Researcher: The target is aminoglycoside phosphotransferase from Paenibacillus: MSFGEKDAVPFEFLELVGDDVASLIWMNTAKTYYIQGKSGVNKYLKIQVAGHAESLERQAQRLLWLYNKLPVPEVIDFGVIGNYEYLLTLELPGVEASNKQFASNTEEMVSILAQGLRRIHEVSIEDCPFDYSFEQLMSTIHYKLSRGIKFDPAELHRRFGEDNVEKLLLEVNNYARELKEDLVFTHGDYSLPNIIIADDSISGFIDLGNCGIADRYYDLAVAEKSIVRNFGEQWVKLFFSSYGVSEIDYAKIRFYQVVEHLVWA

The starting binder is: SLEALLRRMLATAIAMSKTGAPEDLPMIADLIRQIEALLRDLARYGGVDPNTLVRTATNYMEAQRVYEAHQAERAARQ

Folding the sequences together gives this model.
Amino acid sequence: MSFGEKDAVPFEFLELVGDDVASLIWMNTAKTYYIQGKSGVNKYLKIQVAGHAESLERQAQRLLWLYNKLPVPEVIDFGVIGNYEYLLTLELPGVEASNKQFASNTEEMVSILAQGLRRIHEVSIEDCPFDYSFEQLMSTIHYKLSRGIKFDPAELHRRFGEDNVEKLLLEVNNYARELKEDLVFTHGDYSLPNIIIADDSISGFIDLGNCGIADRYYDLAVAEKSIVRNFGEQWVKLFFSSYGVSEIDYAKIRFYQVVEHLVWA
Amino acid sequence: SLEALLRRMLATAIAMSKTGAPEDLPMIADLIRQIEALLRDLARYGGVDPNTLVRTATNYMEAQRVYEAHQAERAARQ
Repeated sequence: MSFGEKDAVPFEFLELVGDDVASLIWMNTAKTYYIQGKSGVNKYLKIQVAGHAESLERQAQRLLWLYNKLPVPEVIDFGVIGNYEYLLTLELPGVEASNKQFASNTEEMVSILAQGLRRIHEVSIEDCPFDYSFEQLMSTIHYKLSRGIKFDPAELHRRFGEDNVEKLLLEVNNYARELKEDLVFTHGDYSLPNIIIADDSISGFIDLGNCGIADRYYDLAVAEKSIVRNFGEQWVKLFFSSYGVSEIDYAKIRFYQVVEHLVWA
Repeated sequence: SLEALLRRMLATAIAMSKTGAPEDLPMIADLIRQIEALLRDLARYGGVDPNTLVRTATNYMEAQRVYEAHQAERAARQ
């Protein structure tokens, strides 16, 4: 019903789209249009009212920083028109890794995905301006708590076996006292829908708005969840060994899974 | 391509310099110099410093926000 509602591209953006066919495909704080060109060159146009914390400016900054480092969507255009920010990117060739067509190739896919994450984590952080270290993640959690943000006890119980957020926070703080951060460049949401596959290899990575410097387990914890969801628990060991971790630190996985939930829930 | 993006940014900044409020013109002129420097680096080295590119992109967005706000004020006062 809402997905079948066809919102036209706003008047301010008609020149940018030209004669191409535009379809609204996603709507949250931003509207995302799929733009189909005559020559088969397809694009994504995101439009958002300015002022949101998860701005299109930050997405553009990250894509531009990564342009010669990782296969990411090419930024065709970005800017401000009136009260709107916008971002126009080229579609990556291929299909997201969570597509069912890859179900018959699970062992190969798990290896490809693990090697893709290793590639991301090998990007140099020396001059990287995007900070998601544990200190920054905890600052976000403390801010949410100070604002009275509530966490669903049923969801906490389902995911972590504990329905009391204060006990989970105690667990996090106890682990953190001896945390040794292994900082790398992280994707920030390394899940199968954000990895594009073409010709039995990674074509590129999308949804990089939260990429930056964090412990490698921040990504490994998200990836573990995505592997379990899409392929099953039996594939986690192969994923980690293919990534280059022979002994899985499940305490650290749980730690970052709790932290990730509290930051984003 | 990155060159095509930078040339679009340059064209936008030049257009703003022609119709911008007088108080914004120094900022817009500085932005034009930044984009031109990136185009020169791209031509000479085949690439640009990523942090300089991000800073220029940030300044580009800020310049557009300031420009759009002043144009809205001008329209409202007519």

Modeller: All structures and binding effects here are predictions from computed interfaces, not measurements.

Researcher: Binder T12, in helix 1, has no steady contact, while A57, in helix 3, rests on target F78. How does T12R/A57W alter recognition?

Modeller: Predicted recognition improves greatly, making this the current lead. R12 forms a salt bridge with target D77, and W57 covers target E57, A60, Q61, L64 and F78, although binder M9 and T58 lose contacts. Charge pairing, added burial or both could be responsible.

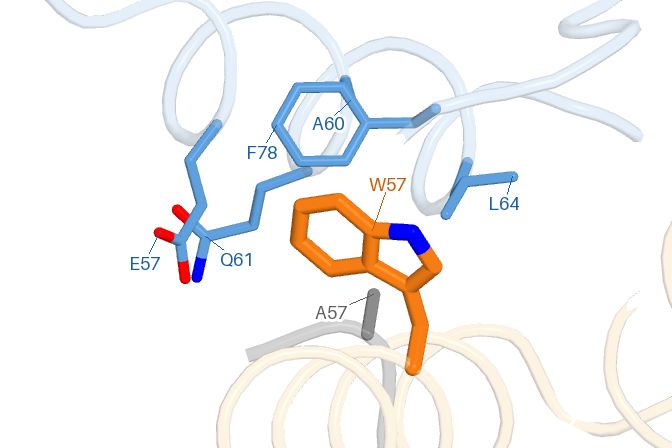
A57W beside target E57, A60, Q61, L64 and F78, with the old side chain gray, the new orange and the target blue. Here and below, any dashes link polar atoms that lie close in one sampled model; the text goes by what most predictions agree on, which may be fewer bonds.

Researcher: Binder R8 hydrogen-bonds to target I76's backbone, and P50 lies against target W65, Y67 and K69. What happens with R8I/P50H?

Modeller: Predicted binding gets much weaker, and no reliable pose emerges. Isoleucine's side chain cannot donate that hydrogen bond, and histidine may crowd the start of helix 3.

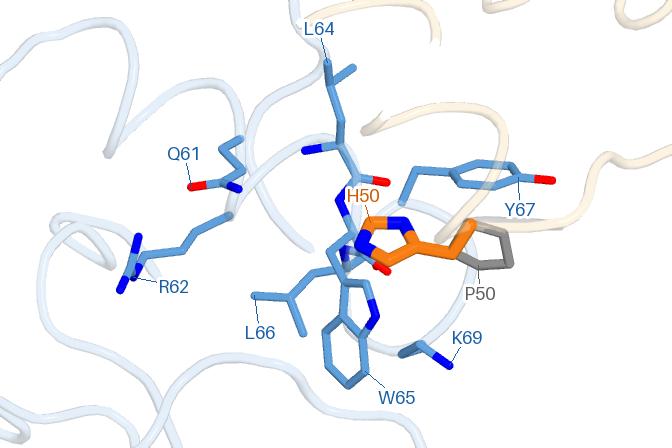
P50H laid onto the earlier pose, near target W65, Y67 and K69.

Researcher: Does R8E/R65W favour or disfavour binding? Besides R8's bond, it replaces binder R65's salt bridge to target E57.

Modeller: It disfavours binding in the model. The binder sits differently, and neither new residue holds a contact. Removing positive charges near the target's acidic E57 and D77 probably hurts.

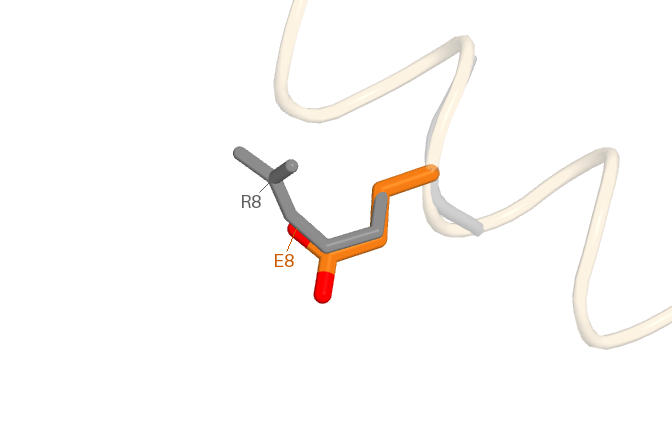
R8E with the old binder laid onto the new pose, and no target residue close enough to draw.

Researcher: Is L5M/R65G a gain-of-binding mutant? Binder L5 touches target V75, and R65 pairs with target E57.

Modeller: No, it is predicted to lose heavily. The pose changes, leaving both positions without steady contacts. Glycine removes the charge and may loosen the helix, while methionine may fit less well than leucine.

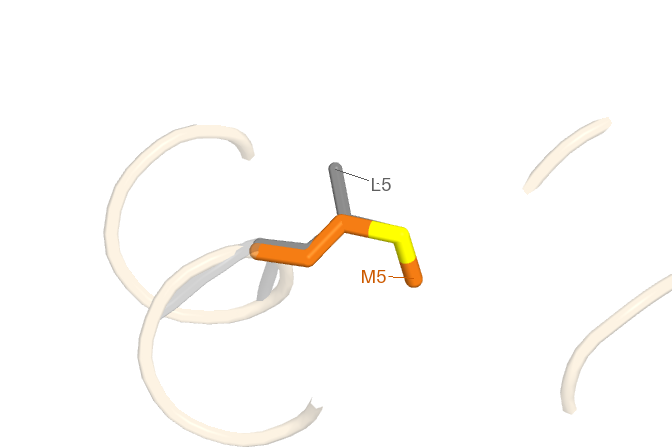
L5M with the old binder laid onto the new pose, and no target residue within drawing range.

Researcher: Binder G47, in a loop, grazes target Y67, and E62, in helix 3, has no stable partner. How does G47R/E62R alter recognition?

Modeller: Computed recognition improves, and this becomes the current lead. R47 still only grazes Y67 and R62 finds no partner, so the contacts don't explain the gain.

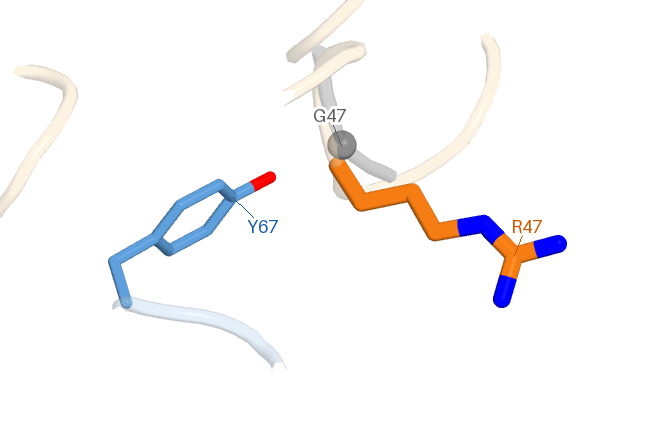
G47R beside target Y67.

Researcher: Binder N51 hydrogen-bonds to target W65 and D127's backbone, while R8 bonds to and leans on target I76. What happens with R8V/N51M?

Modeller: Expected binding falls sharply, with no dependable pose. Both swaps replace hydrogen-bonding side chains with hydrophobic ones, so either could be costly.

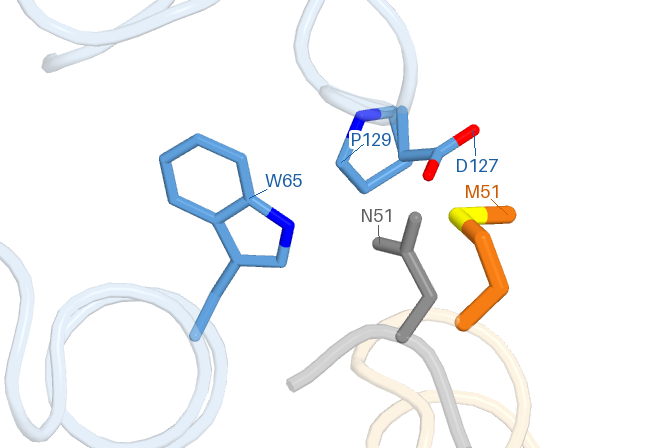
N51M near target W65, D127 and P129.

Researcher: Binder W57 covers target E57, A60, Q61, L64 and F78, while E68 currently holds no steady contact. Does W57A/E68D favour binding?

Modeller: The prediction strongly favours it, giving a new current lead. A57 touches only F78, but binder L5 and M9 regain F78, and T58 again hydrogen-bonds to target Q61. D68 bonds to target G82's backbone. Alanine may let the helices settle closer, though aspartate could also contribute. In hindsight, R12 looks the likelier source of the first gain.

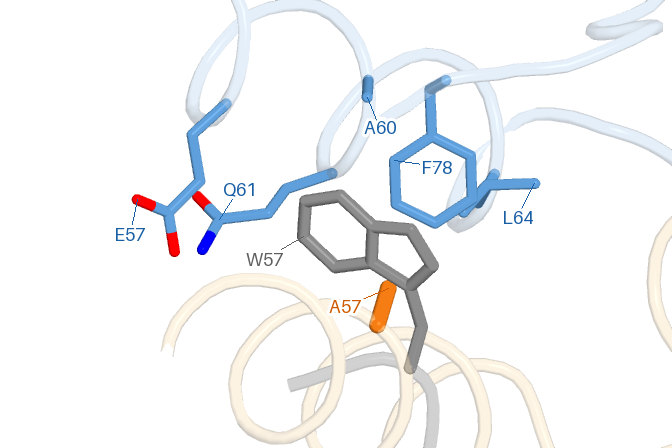
W57A beside target E57, A60, Q61, L64 and F78.

Researcher: Binder L5 lies on target V75, D77 and F78; Q64 touches target G79 and V80, bonding to V80's backbone. Is L5R/Q64R a gain-of-binding mutant?

Modeller: No, the modelled loss is large, and no convincing pose remains. Long, charged arginines probably suit neither leucine's largely hydrophobic seat nor glutamine's close backbone contact.

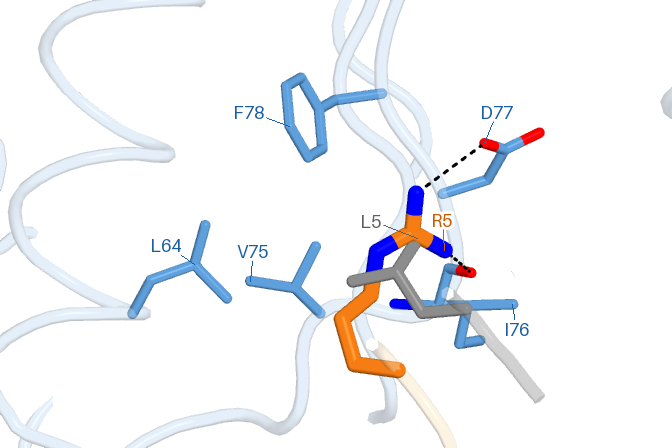
L5R near target L64, V75, I76, D77 and F78.

Researcher: Binder D30, in helix 2, has no lasting contact, while M61 spans target E57, F78, G79, V80 and E85. How does D30A/M61F alter recognition?

Modeller: Predicted recognition is about the same, so the current lead stays. A30 gains no partner, and F61 covers a similar patch, trading target E85 for A60. The ring apparently does methionine's job.

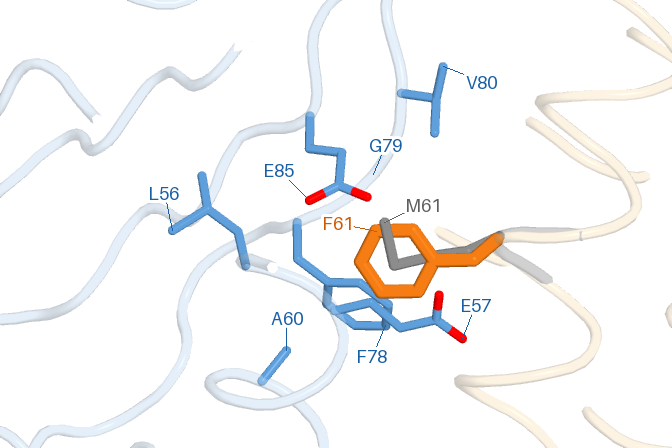
M61F beside target E57, A60, F78, G79, V80 and E85.

Researcher: Binder S1 bonds through its backbone to target E74, and P50 rests on target W65. What happens with S1D/P50S?

Modeller: Little changes in predicted binding, and neither swap is kept. D1 retains the backbone bond, which needs no particular side chain. S50 still touches W65 and adds hydrogen bonds to its backbone and to target K69, perhaps merely replacing bonds to water.

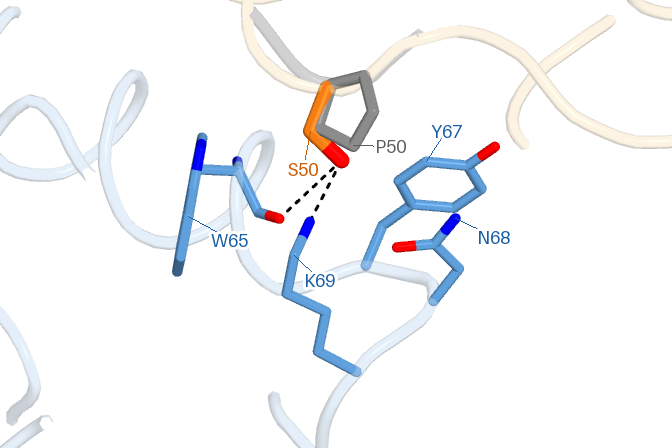
P50S beside target W65, Y67, N68 and K69.

Researcher: Binder A57 and M61 both touch target F78, with M61 extending to V80 and E85. Does A57R/M61I favour binding?

Modeller: It is strongly disfavoured in the model, with no trustworthy pose. Arginine may bury a charge beside F78, and isoleucine's branching may spoil the fit at 61.

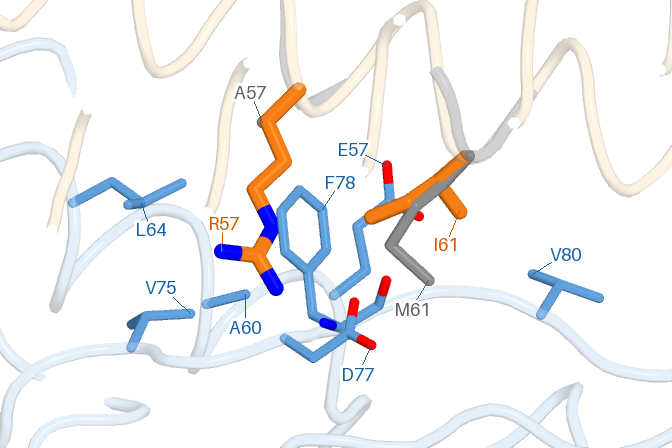
A57R/M61I laid onto the earlier pose, near target E57, L64, F78 and V80.

Researcher: Is L5E/D68S a gain-of-binding mutant? Binder L5 sits on target V75, D77 and F78, and D68 bonds to target G82's backbone.

Modeller: No, predicted binding drops greatly. E5 keeps F78 and bonds to D77's backbone, but brings a like charge close to D77, probably causing repulsion. S68 touches G82 without bonding. Binder L53 also loses target Y67, and R65 its salt bridge to target E85.

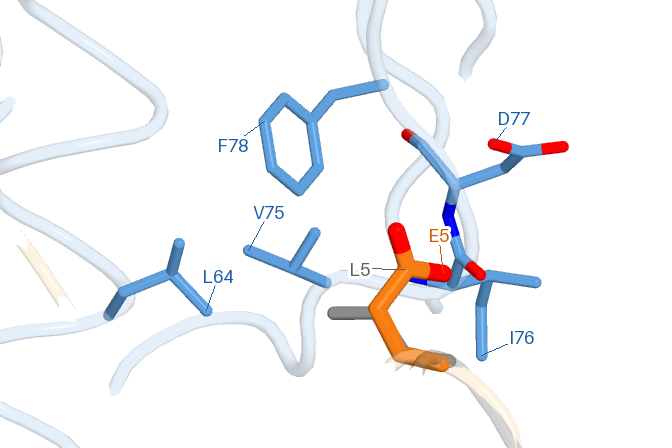
L5E beside target V75, D77 and F78.

Researcher: Binder T58 hydrogen-bonds to target Q61, and M61 covers the patch around target F78 and V80. How does T58S/M61F alter recognition?

Modeller: Computed recognition is roughly unchanged, so the current lead stands. Serine's hydroxyl preserves the Q61 bond, and F61 retains most of methionine's contacts, though binder D68 loses its G82 bond. Both swaps appear conservative enough.

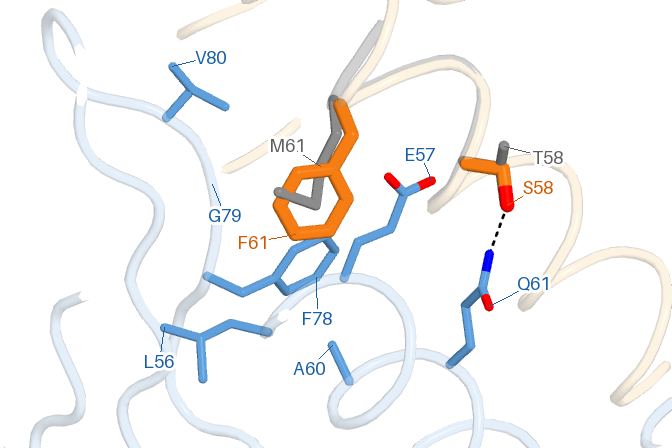
T58S/M61F near target E57, Q61, F78, G79 and V80.

Researcher: Binder L2 rests against target Y67, and Y60 against target F78. What happens with L2F/Y60D?

Modeller: Binding is predicted to weaken. F2 keeps Y67, but D60 scarcely reaches F78, so lost aromatic packing is the likelier cause. Binder R12 gains a bond to F78's backbone, while L5 and M61 each lose a contact.

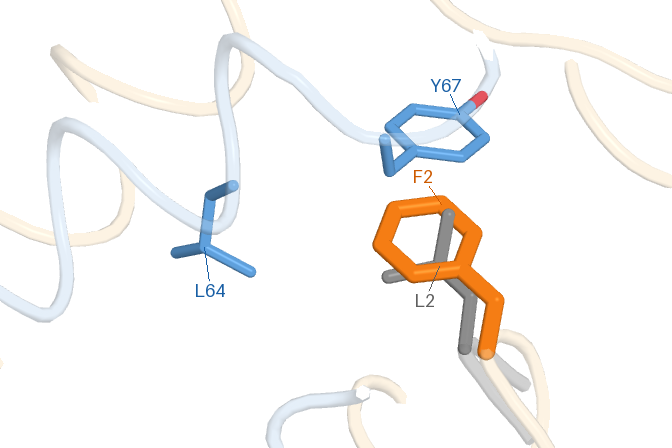
L2F beside target L64 and Y67.

Researcher: Which design is best overall?

Modeller: The one carrying T12R/G47R/E62R/E68D, predicted to bind far better than the start: SLEALLRRMLARAIAMSKTGAPEDLPMIADLIRQIEALLRDLARYGRVDPNTLVRTATNYMRAQRVYDAHQAERAARQ

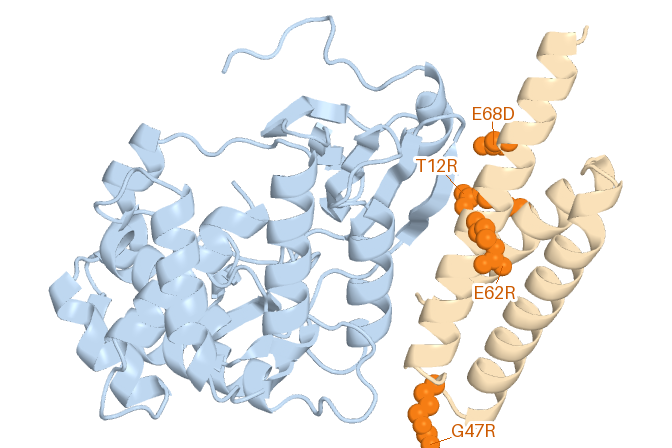
The final complex, with the target pale blue, the binder pale orange and changed side chains as orange spheres.

Researcher: What does this target want from a binder?

Modeller: The predictions favour hydrophobic cover from helices 1 and 3. Binder L5, M9, a small A57, aromatic Y60 and methionine or phenylalanine at 61 surround target F78. Binder L2, L53 and V54 cover the target helix bearing L64, W65 and Y67.

Around that core, they favour binder R12 facing target D77, R65 facing target E57 and E85, and hydrogen bonds from binder R8, N51, Q64, D68 and a hydroxyl at 58. Binder R47 and R62 accompany a predicted gain without a clear explanation.

Because the swaps came in pairs, individual effects remain inferences. Still, the predictions argue against charges at binder positions 5, 57 and 60, and against giving up the arginines at 8 and 65.